Minibinder mutations against a bacterial HTH hxlR-type domain-containing protein

The site on this bacterial HTH hxlR-type domain-containing protein posed a problem of mixed chemistry. Aromatic side chains and a methionine lay among arginines and glutamates, so a binder had to cover nonpolar surface while accommodating charges of both signs.

Target sequence: MEKMTTQADCSHVECLREPPPEIAATLAVLDGKWKMLILWQLFRRTCRFNEMRRAIPGVSQHMLTVQLRELESEGIISRTVFPEVPPRVEYALTEHGRSLGHVMRALYEWGETHLARAPLSHPAKADAVQAENRI

Starting minibinder, 75 residues: PSPAERRRRIVAYLRGRIAIARDLVANVEDEGFRKRMQRRLDLAARLLDDPAVPLEEVKRRISSVFDAFFDHVAQ

In silico complex, binder last:
Amino acid sequence: MEKMTTQADCSHVECLREPPPEIAATLAVLDGKWKMLILWQLFRRTCRFNEMRRAIPGVSQHMLTVQLRELESEGIISRTVFPEVPPRVEYALTEHGRSLGHVMRALYEWGETHLARAPLSHPAKADAVQAENRI
Amino acid sequence: PSPAERRRRIVAYLRGRIAIARDLVANVEDEGFRKRMQRRLDLAARLLDDPAVPLEEVKRRISSVFDAFFDHVAQ
Repeated sequence: MEKMTTQADCSHVECLREPPPEIAATLAVLDGKWKMLILWQLFRRTCRFNEMRRAIPGVSQHMLTVQLRELESEGIISRTVFPEVPPRVEYALTEHGRSLGHVMRALYEWGETHLARAPLSHPAKADAVQAENRI
Repeated sequence: PSPAERRRRIVAYLRGRIAIARDLVANVEDEGFRKRMQRRLDLAARLLDDPAVPLEEVKRRISSVFDAFFDHVAQ
């Protein structure tokens, strides 16, 4: 009697239905409320902690610390301590972190197209507000 | 809406996009890149106020600033 073992590798795993782990890893780097906002600041320049906290409304000091540690542990940002009194600490994108610029561009391009189709685009929201104001 | 009302709405939208792009590039550390993008945005803003200029041209110029920014930061 023939064994049906070889089909188990493809049909049981459902290879075509699972996303590549590379996609999930990328989303995990960007996951959460704060990481995108932090990266947005660092794409433009190096930042000290308090510069970032002021630039990101609503983030607590604790949460910003946690998020920066996670990004650093993933090799996305670097933390540099300059020997001054008091010490100056700066955060910057690593070379690996800067390569996320390609991902951000793809997200921007897709989002621009998406928003141009939606009735909820900025002009549509303005129309809704104006309609309410006529009452 | 009338054609004039439609144009005013599109102009307002594009002015908002220019403002977003200005904020995006304002703190870019590379001074040469920042100044080049600021000059492009200043021109886009002037063209937006010129009724002879097609709005699609202004759209294209704004988008090119976003494109250049993402190319710059990905290096």

All structures and binding outcomes here were predicted, and none was checked by experiment.

In the starting design, binder helix 3 laid Phe70 against target Trp40, Met104, Arg105 and Tyr108. Binder helix 1 reached target Tyr108 and Glu112, while its end and the following loop met target Arg44 and Arg45. Each mutant was made from and compared with the reference, meaning the best design up to that point.

Mutant 1. Our model estimated that Y13F+R17L+F69R+F70Y diminished binding. The mutant could not be placed reliably on the target. In binder helix 1, leucine could not supply Arg17's hydrogen bond to target Tyr108 or its salt bridge to Glu112. In helix 3, F69R put a positive charge where a ring had met target Arg44. Either might have hurt, but the mutations were not tested apart, and the starting design remained the reference.

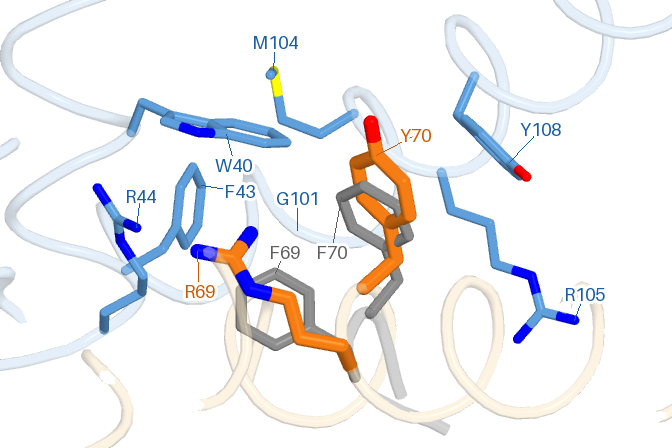
F70Y and F69R overlaid on the earlier pose, with old side chains gray, new ones orange and target residues, including Trp40, Arg44 and Tyr108, blue. These views use one predicted model apiece and draw its polar contacts as dashes; the description keeps to bonds found in a majority of the models.

Mutant 2. The model suggested that I10A+E31D+L55Q+K59Q left affinity far higher than before. None of the replaced residues had held a lasting target contact. Afterwards, binder Ala10 only grazed target Leu120, and binder Gln59 grazed target Glu112. The binder settled differently, however, bringing its helix 1 residues Tyr13, Arg15 and Ile20 against target Leu120, Glu132 and Ala128, respectively. That repositioning probably explained the gain, though no single mutation could be credited. This mutant became the reference.

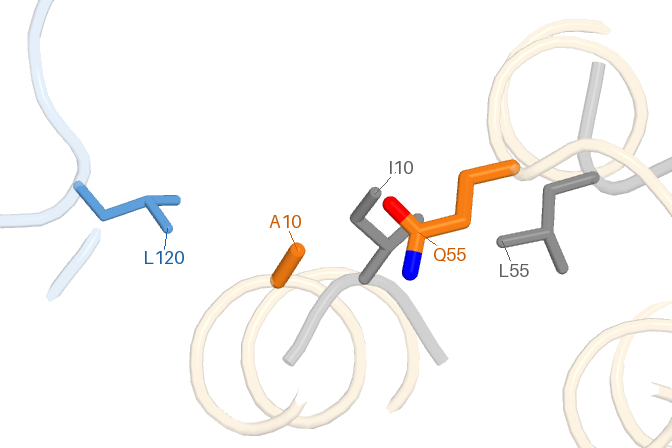
I10A and L55Q, shown with target Leu120.

Mutant 3. V65D was predicted to make the binder bind far worse, and was dropped. Val65, in binder helix 3, had no persistent contact with the target, yet the mutant had no dependable binding position. The valine may have supported the binder's own fold, where burying a carboxylate would be costly.

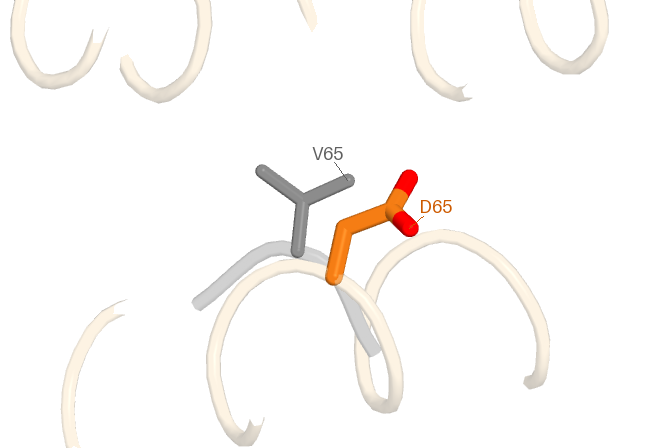
V65D, with no target residue near enough to be drawn.

Mutant 4. Our model estimated that R60K did not appreciably change binding. Neither arginine nor lysine at this helix 3 position engaged the target, and the exchange preserved the positive charge. The reference kept Arg60.

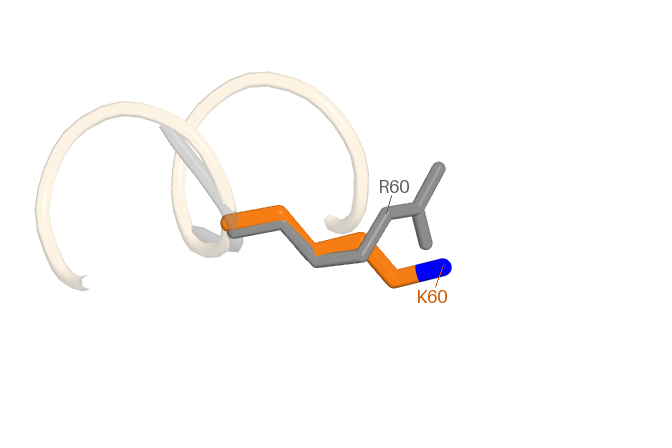
R60K, with no target residue within drawing range.

Mutant 5. The model suggested that N27D raised affinity. At the end of binder helix 1, Asn27 had only brushed target Arg44 and Arg45. Aspartate, similar in size but negatively charged, rested against both and formed salt bridges with them. This pairing apparently outweighed the loss of a backbone hydrogen bond between binder Asp23 and target Arg44. The mutation was carried forward.

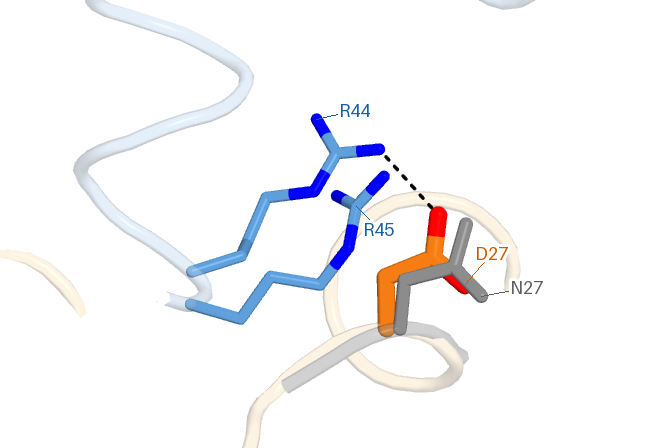
N27D beside target Arg44 and Arg45.

Mutant 6. With R17Y, the binder was expected to bind far worse. Binder Arg17 had hydrogen-bonded to target Tyr108 and paired with the charge of target Glu112. Tyrosine has neither the positive charge nor the flexible reach of arginine, which may be why no convincing complex emerged. Arg17 stayed.

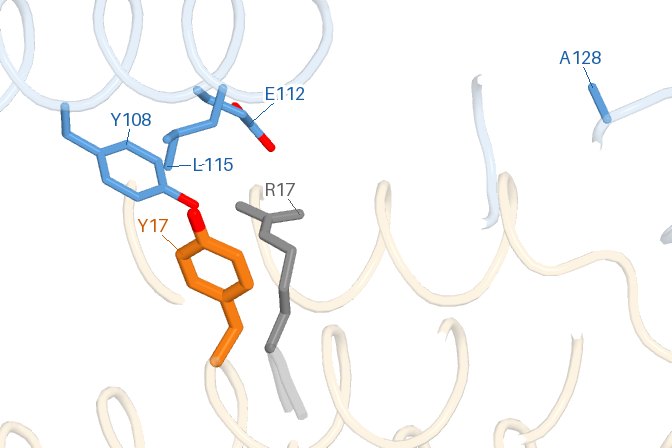
R17Y with target Tyr108, Glu112, Leu115 and Ala128.

Mutant 7. Our model estimated that A74Q greatly diminished binding. Near the end of binder helix 3, glutamine lay against target Gly101 and His102, as alanine had. However, binder Asp67 and Asp71 lost their packing with target Arg105, and binder Val73 left target Gly101. New hydrogen bonds to target Gln41 and Arg105 did not appear to compensate. The longer side chain may have disturbed the seating of the helix, and it was not kept.

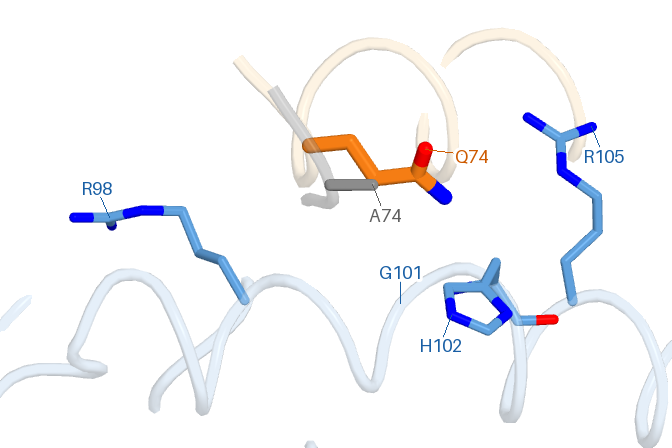
A74Q among target Arg98, Gly101, His102 and Arg105.

Mutant 8. The model suggested that A74Y left affinity far lower than before. It gave no trustworthy arrangement from which to read new contacts. Binder Ala74 had sat directly against the target helix at Gly101 and His102, where a phenol ring probably had too little room. The reference was unchanged.

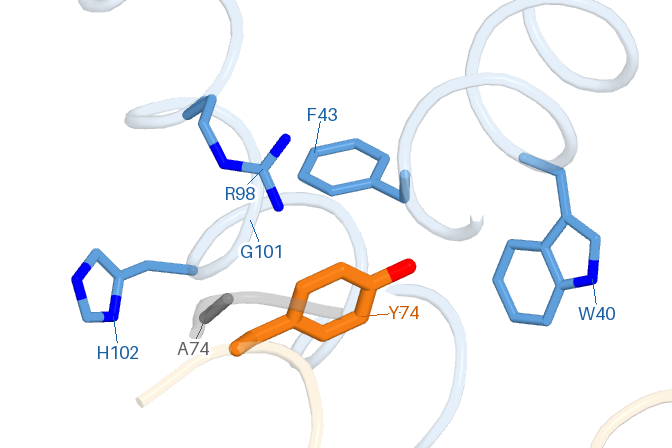
A74Y with target Trp40, Phe43, Arg98, Gly101 and His102.

Mutant 9. D67L was predicted to make the binder bind better. In binder helix 3, Asp67 had formed a salt bridge with target Arg105 but also sat near the like charge of target Glu109. Leucine kept contact with both and added target Tyr108. Relief of repulsion and extra nonpolar contact seemed worth more than that bridge and another lost between binder Asp27 and target Arg45. This mutant became the reference.

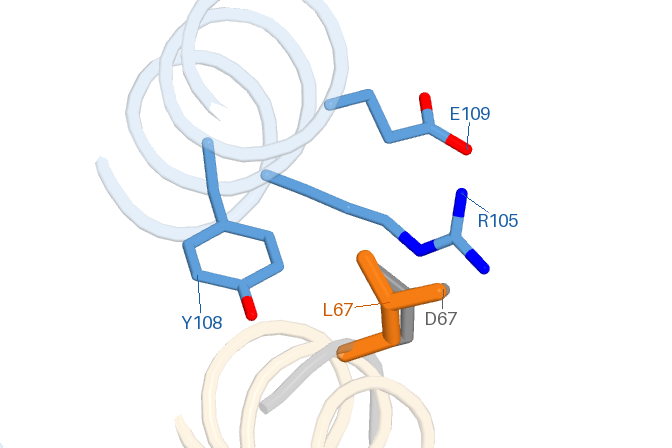
D67L beside target Arg105, Tyr108 and Glu109.

Mutant 10. Our model estimated that F69H sharply diminished binding. Phe69, in binder helix 3, had leaned on target Phe43 and Arg44, whereas histidine hydrogen-bonded to the Phe43 backbone. The binder moved, and target Arg44 lost its salt bridge with binder Asp27 and its backbone hydrogen bond with binder Glu29. New contacts, including a bridge from binder Asp23 to that arginine, were apparently poor substitutes. Phe69 was retained.

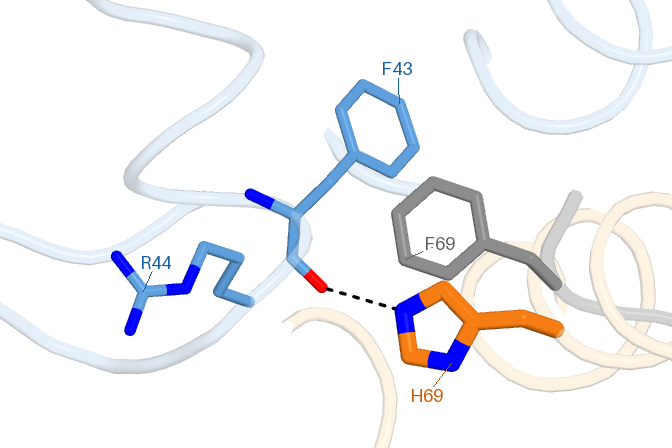
F69H next to target Phe43 and Arg44.

Mutant 11. The model suggested that A12R left affinity about where it was. Ala12, in binder helix 1, had skimmed target Val129 and Glu132. Arginine made fuller contact with Glu132 but no salt bridge, while binder Ala19 and Ile20 picked up target Ala131 and Asp127. These contacts may have been too peripheral to matter, and the mutation was not adopted.

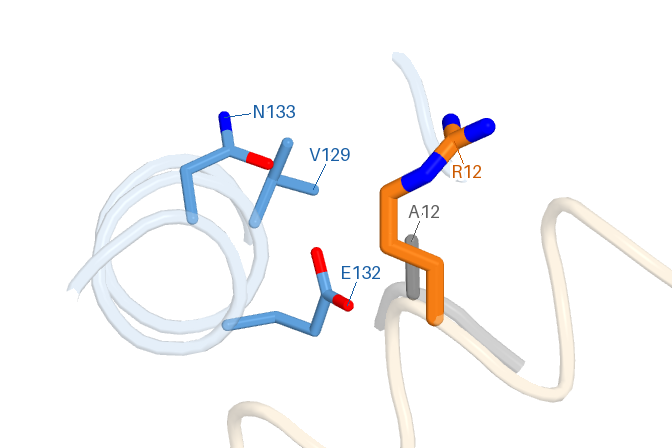
A12R with target Val129, Glu132 and Asn133.

Mutant 12. With A74S, the binder was expected to bind about as before. Serine gave up alanine's contact with target Gly101 but stayed against His102 and hydrogen-bonded to its backbone. Set beside glutamine and tyrosine, this suggested that size mattered more than polarity here. The reference kept Ala74.

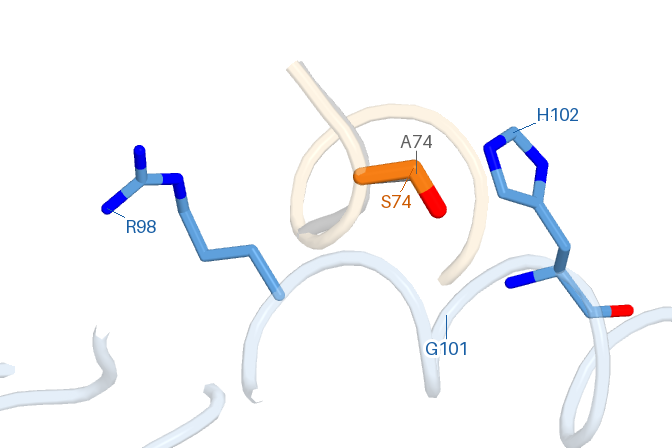
A74S beside target Arg98, Gly101 and His102.

Mutant 13. Our model estimated that I20V made little difference to binding. Ile20, in binder helix 1, had rested on target Ala128, and the shorter valine made only glancing contact with Ala128 and Ala131. Binder Asp27 regained its salt bridge with target Arg45. Either the changes offset each other or neither counted for much. Ile20 stayed.

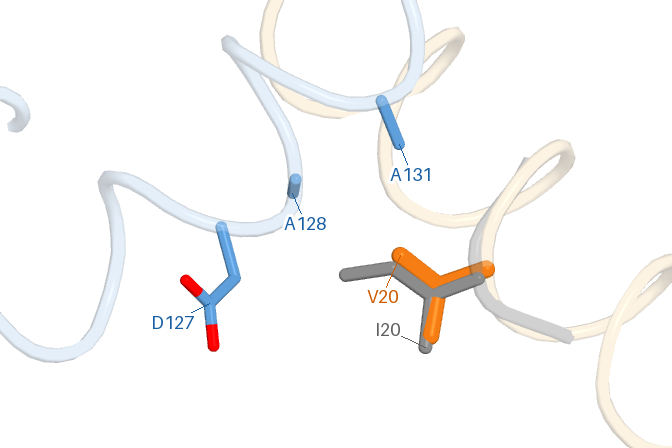
I20V near target Asp127, Ala128 and Ala131.

Mutant 14. The model suggested that R6Y+A12F+D27N+F70Y lowered affinity. The new aromatic residues in binder helix 1 lost the faint contacts of their predecessors, while binder Tyr70 met the same target residues as Phe70 had. Binder Asn27 gave up the salt bridge to target Arg44. That reversal of mutant 5 probably contributed, although a cost from the other mutations could not be excluded. None was kept.

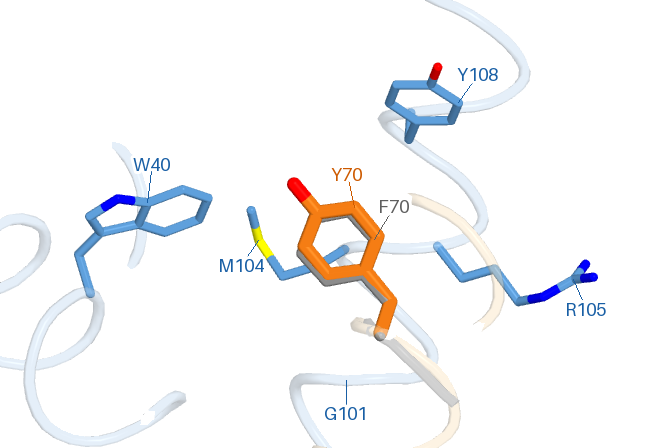
F70Y among target Trp40, Gly101, Met104, Arg105 and Tyr108.

Mutant 15. G16F+V28Q+F66W+A74H was predicted to make the binder bind far worse. Each new residue found a partner: binder Phe16 met target Ala128, binder Trp66 spanned target Trp40 and Tyr108, and binder Gln28 and His74 hydrogen-bonded to the target's Arg44 backbone and His102, respectively. Yet Glu29, in the binder loop, lost its hold on target Arg44, Arg45 and Thr46. That loss and the bulk at position 74 were both plausible causes, and the set was discarded.

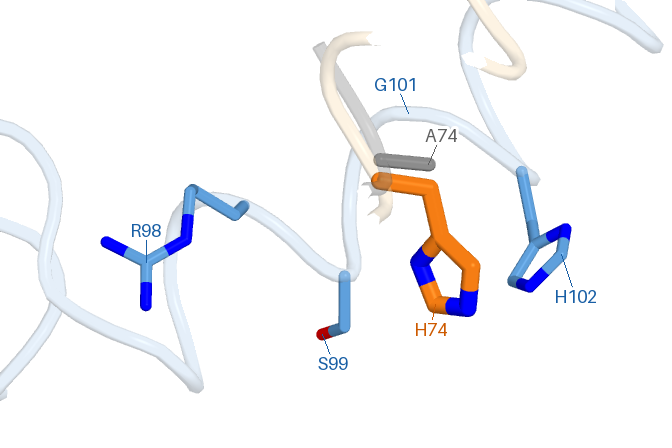
A74H with target Arg98, Ser99, Gly101 and His102.

Mutant 16. Our model estimated that G16I+A19I+L24E+V28T diminished binding. In binder helix 1, Ile16 lay against target Ala128 and Glu132, and Ile19 just reached target Ile135. Binder Glu24 kept leucine's contacts, adding a hydrogen bond to target Trp40 and a salt bridge to Arg44, while binder Thr28 largely lost valine's contact with that arginine. The contacts gave no clear explanation, though stripping water from the glutamate may have been costly. The reference stood.

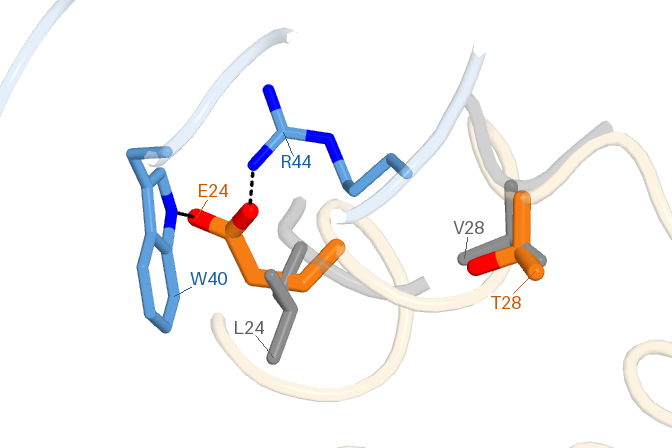
L24E and V28T beside target Trp40 and Arg44.

Mutant 17. The model suggested that R15T+L24P+L67A+A74K left affinity much lower. Binder Thr15 lost the salt bridge to target Glu132, and binder Ala67 retained only a light touch on target Arg105. Binder Lys74 put a long chain where small residues had fared best, and no longer met target Gly101. Binder Pro24 kept leucine's partners but may have strained helix 1. The effects could not be separated, and none of these mutations was carried forward.

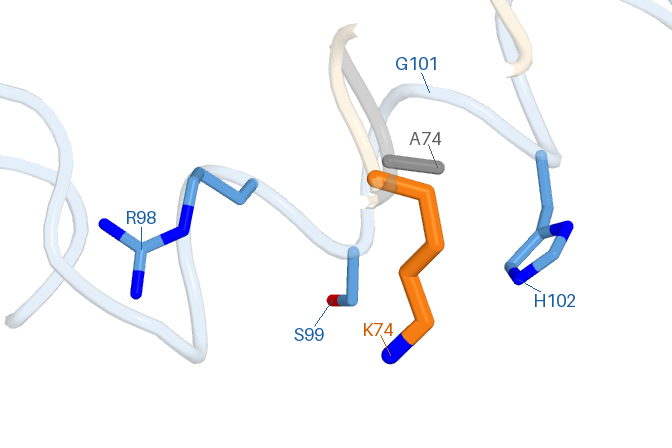
A74K with target Arg98, Ser99, Gly101 and His102.

Mutant 18. With Y13N+R15W+D27K+F70S, the binder was expected to bind far worse. Its placement was too uncertain to assign contacts. The mutations removed binder Tyr13's ring from target Leu120, Lys125 and Ala128, and binder Phe70's ring from the patch around target Trp40. They also took away the charge paired with target Glu132 and reversed the one facing target Arg44. Any of these could have contributed, and the mutant was dropped.

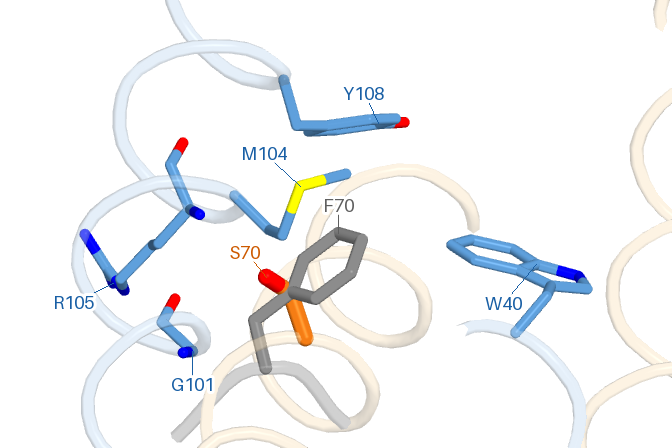
F70S overlaid on the earlier pose, with target Trp40, Gly101, Met104, Arg105 and Tyr108.

Mutant 19. Our model estimated that R17W diminished binding. Binder Arg17 had hydrogen-bonded to target Tyr108, whereas tryptophan found no lasting partner. The binder changed position, and its Asp27 recovered the salt bridge with target Arg45. As with tyrosine, a rigid ring seemed unable to replace arginine's long, polar side chain. Arg17 was retained.

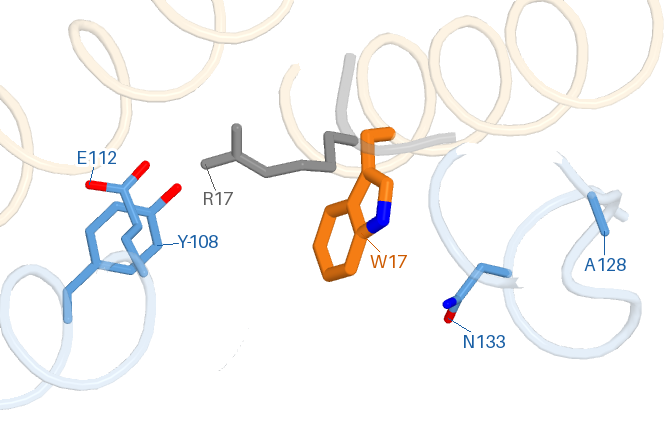
R17W with target Tyr108, Glu112, Ala128 and Asn133.

The best design overall was mutant 9, which carried I10A+N27D+E31D+L55Q+K59Q+D67L. It was predicted to bind far better than the starting design, and its interface was modelled with confidence.

Final sequence: PSPAERRRRAVAYLRGRIAIARDLVADVEDDGFRKRMQRRLDLAARLLDDPAVPQEEVQRRISSVFLAFFDHVAQ

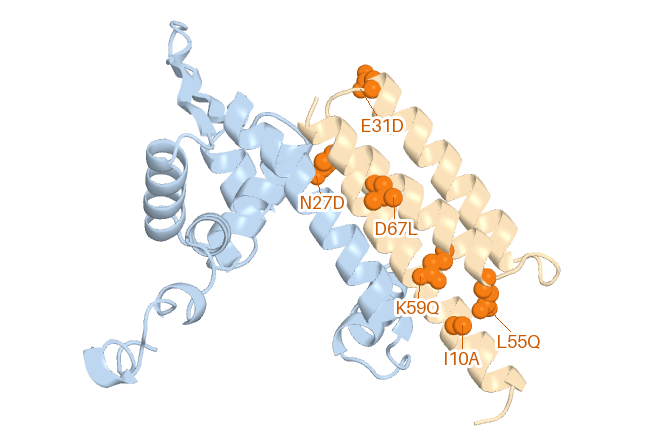
The whole final complex, with the target pale blue, the binder pale orange and side chains that differ from the start as orange spheres.

The predictions favored a largely nonpolar face on binder helix 3. Phe70 covered target Trp40, Met104, Arg105 and Tyr108, flanked by binder Phe66 on target Tyr108 and binder Phe69 on target Phe43 and Arg44. Leucine suited binder position 67, near target Glu109, better than aspartate did. Position 74 called for a small side chain, alanine or serine, against the target helix.

Around that face, the predictions favored aspartate at binder position 27 facing target Arg44, and arginine at position 17 reaching target Tyr108. The best design also held binder Leu24 against target Trp40, binder Glu29 along the target backbone at Arg44 and Thr46, and binder Tyr13 and Arg15 against the target stretch from Leu120 to Glu132. The changes to avoid in the binder were bulk at position 74, aromatic rings at 17, histidine at 69 and aspartate at 65. Added hydrogen bonds or peripheral contacts did not reliably raise predicted affinity, especially when existing packing or loop contacts were lost along the way.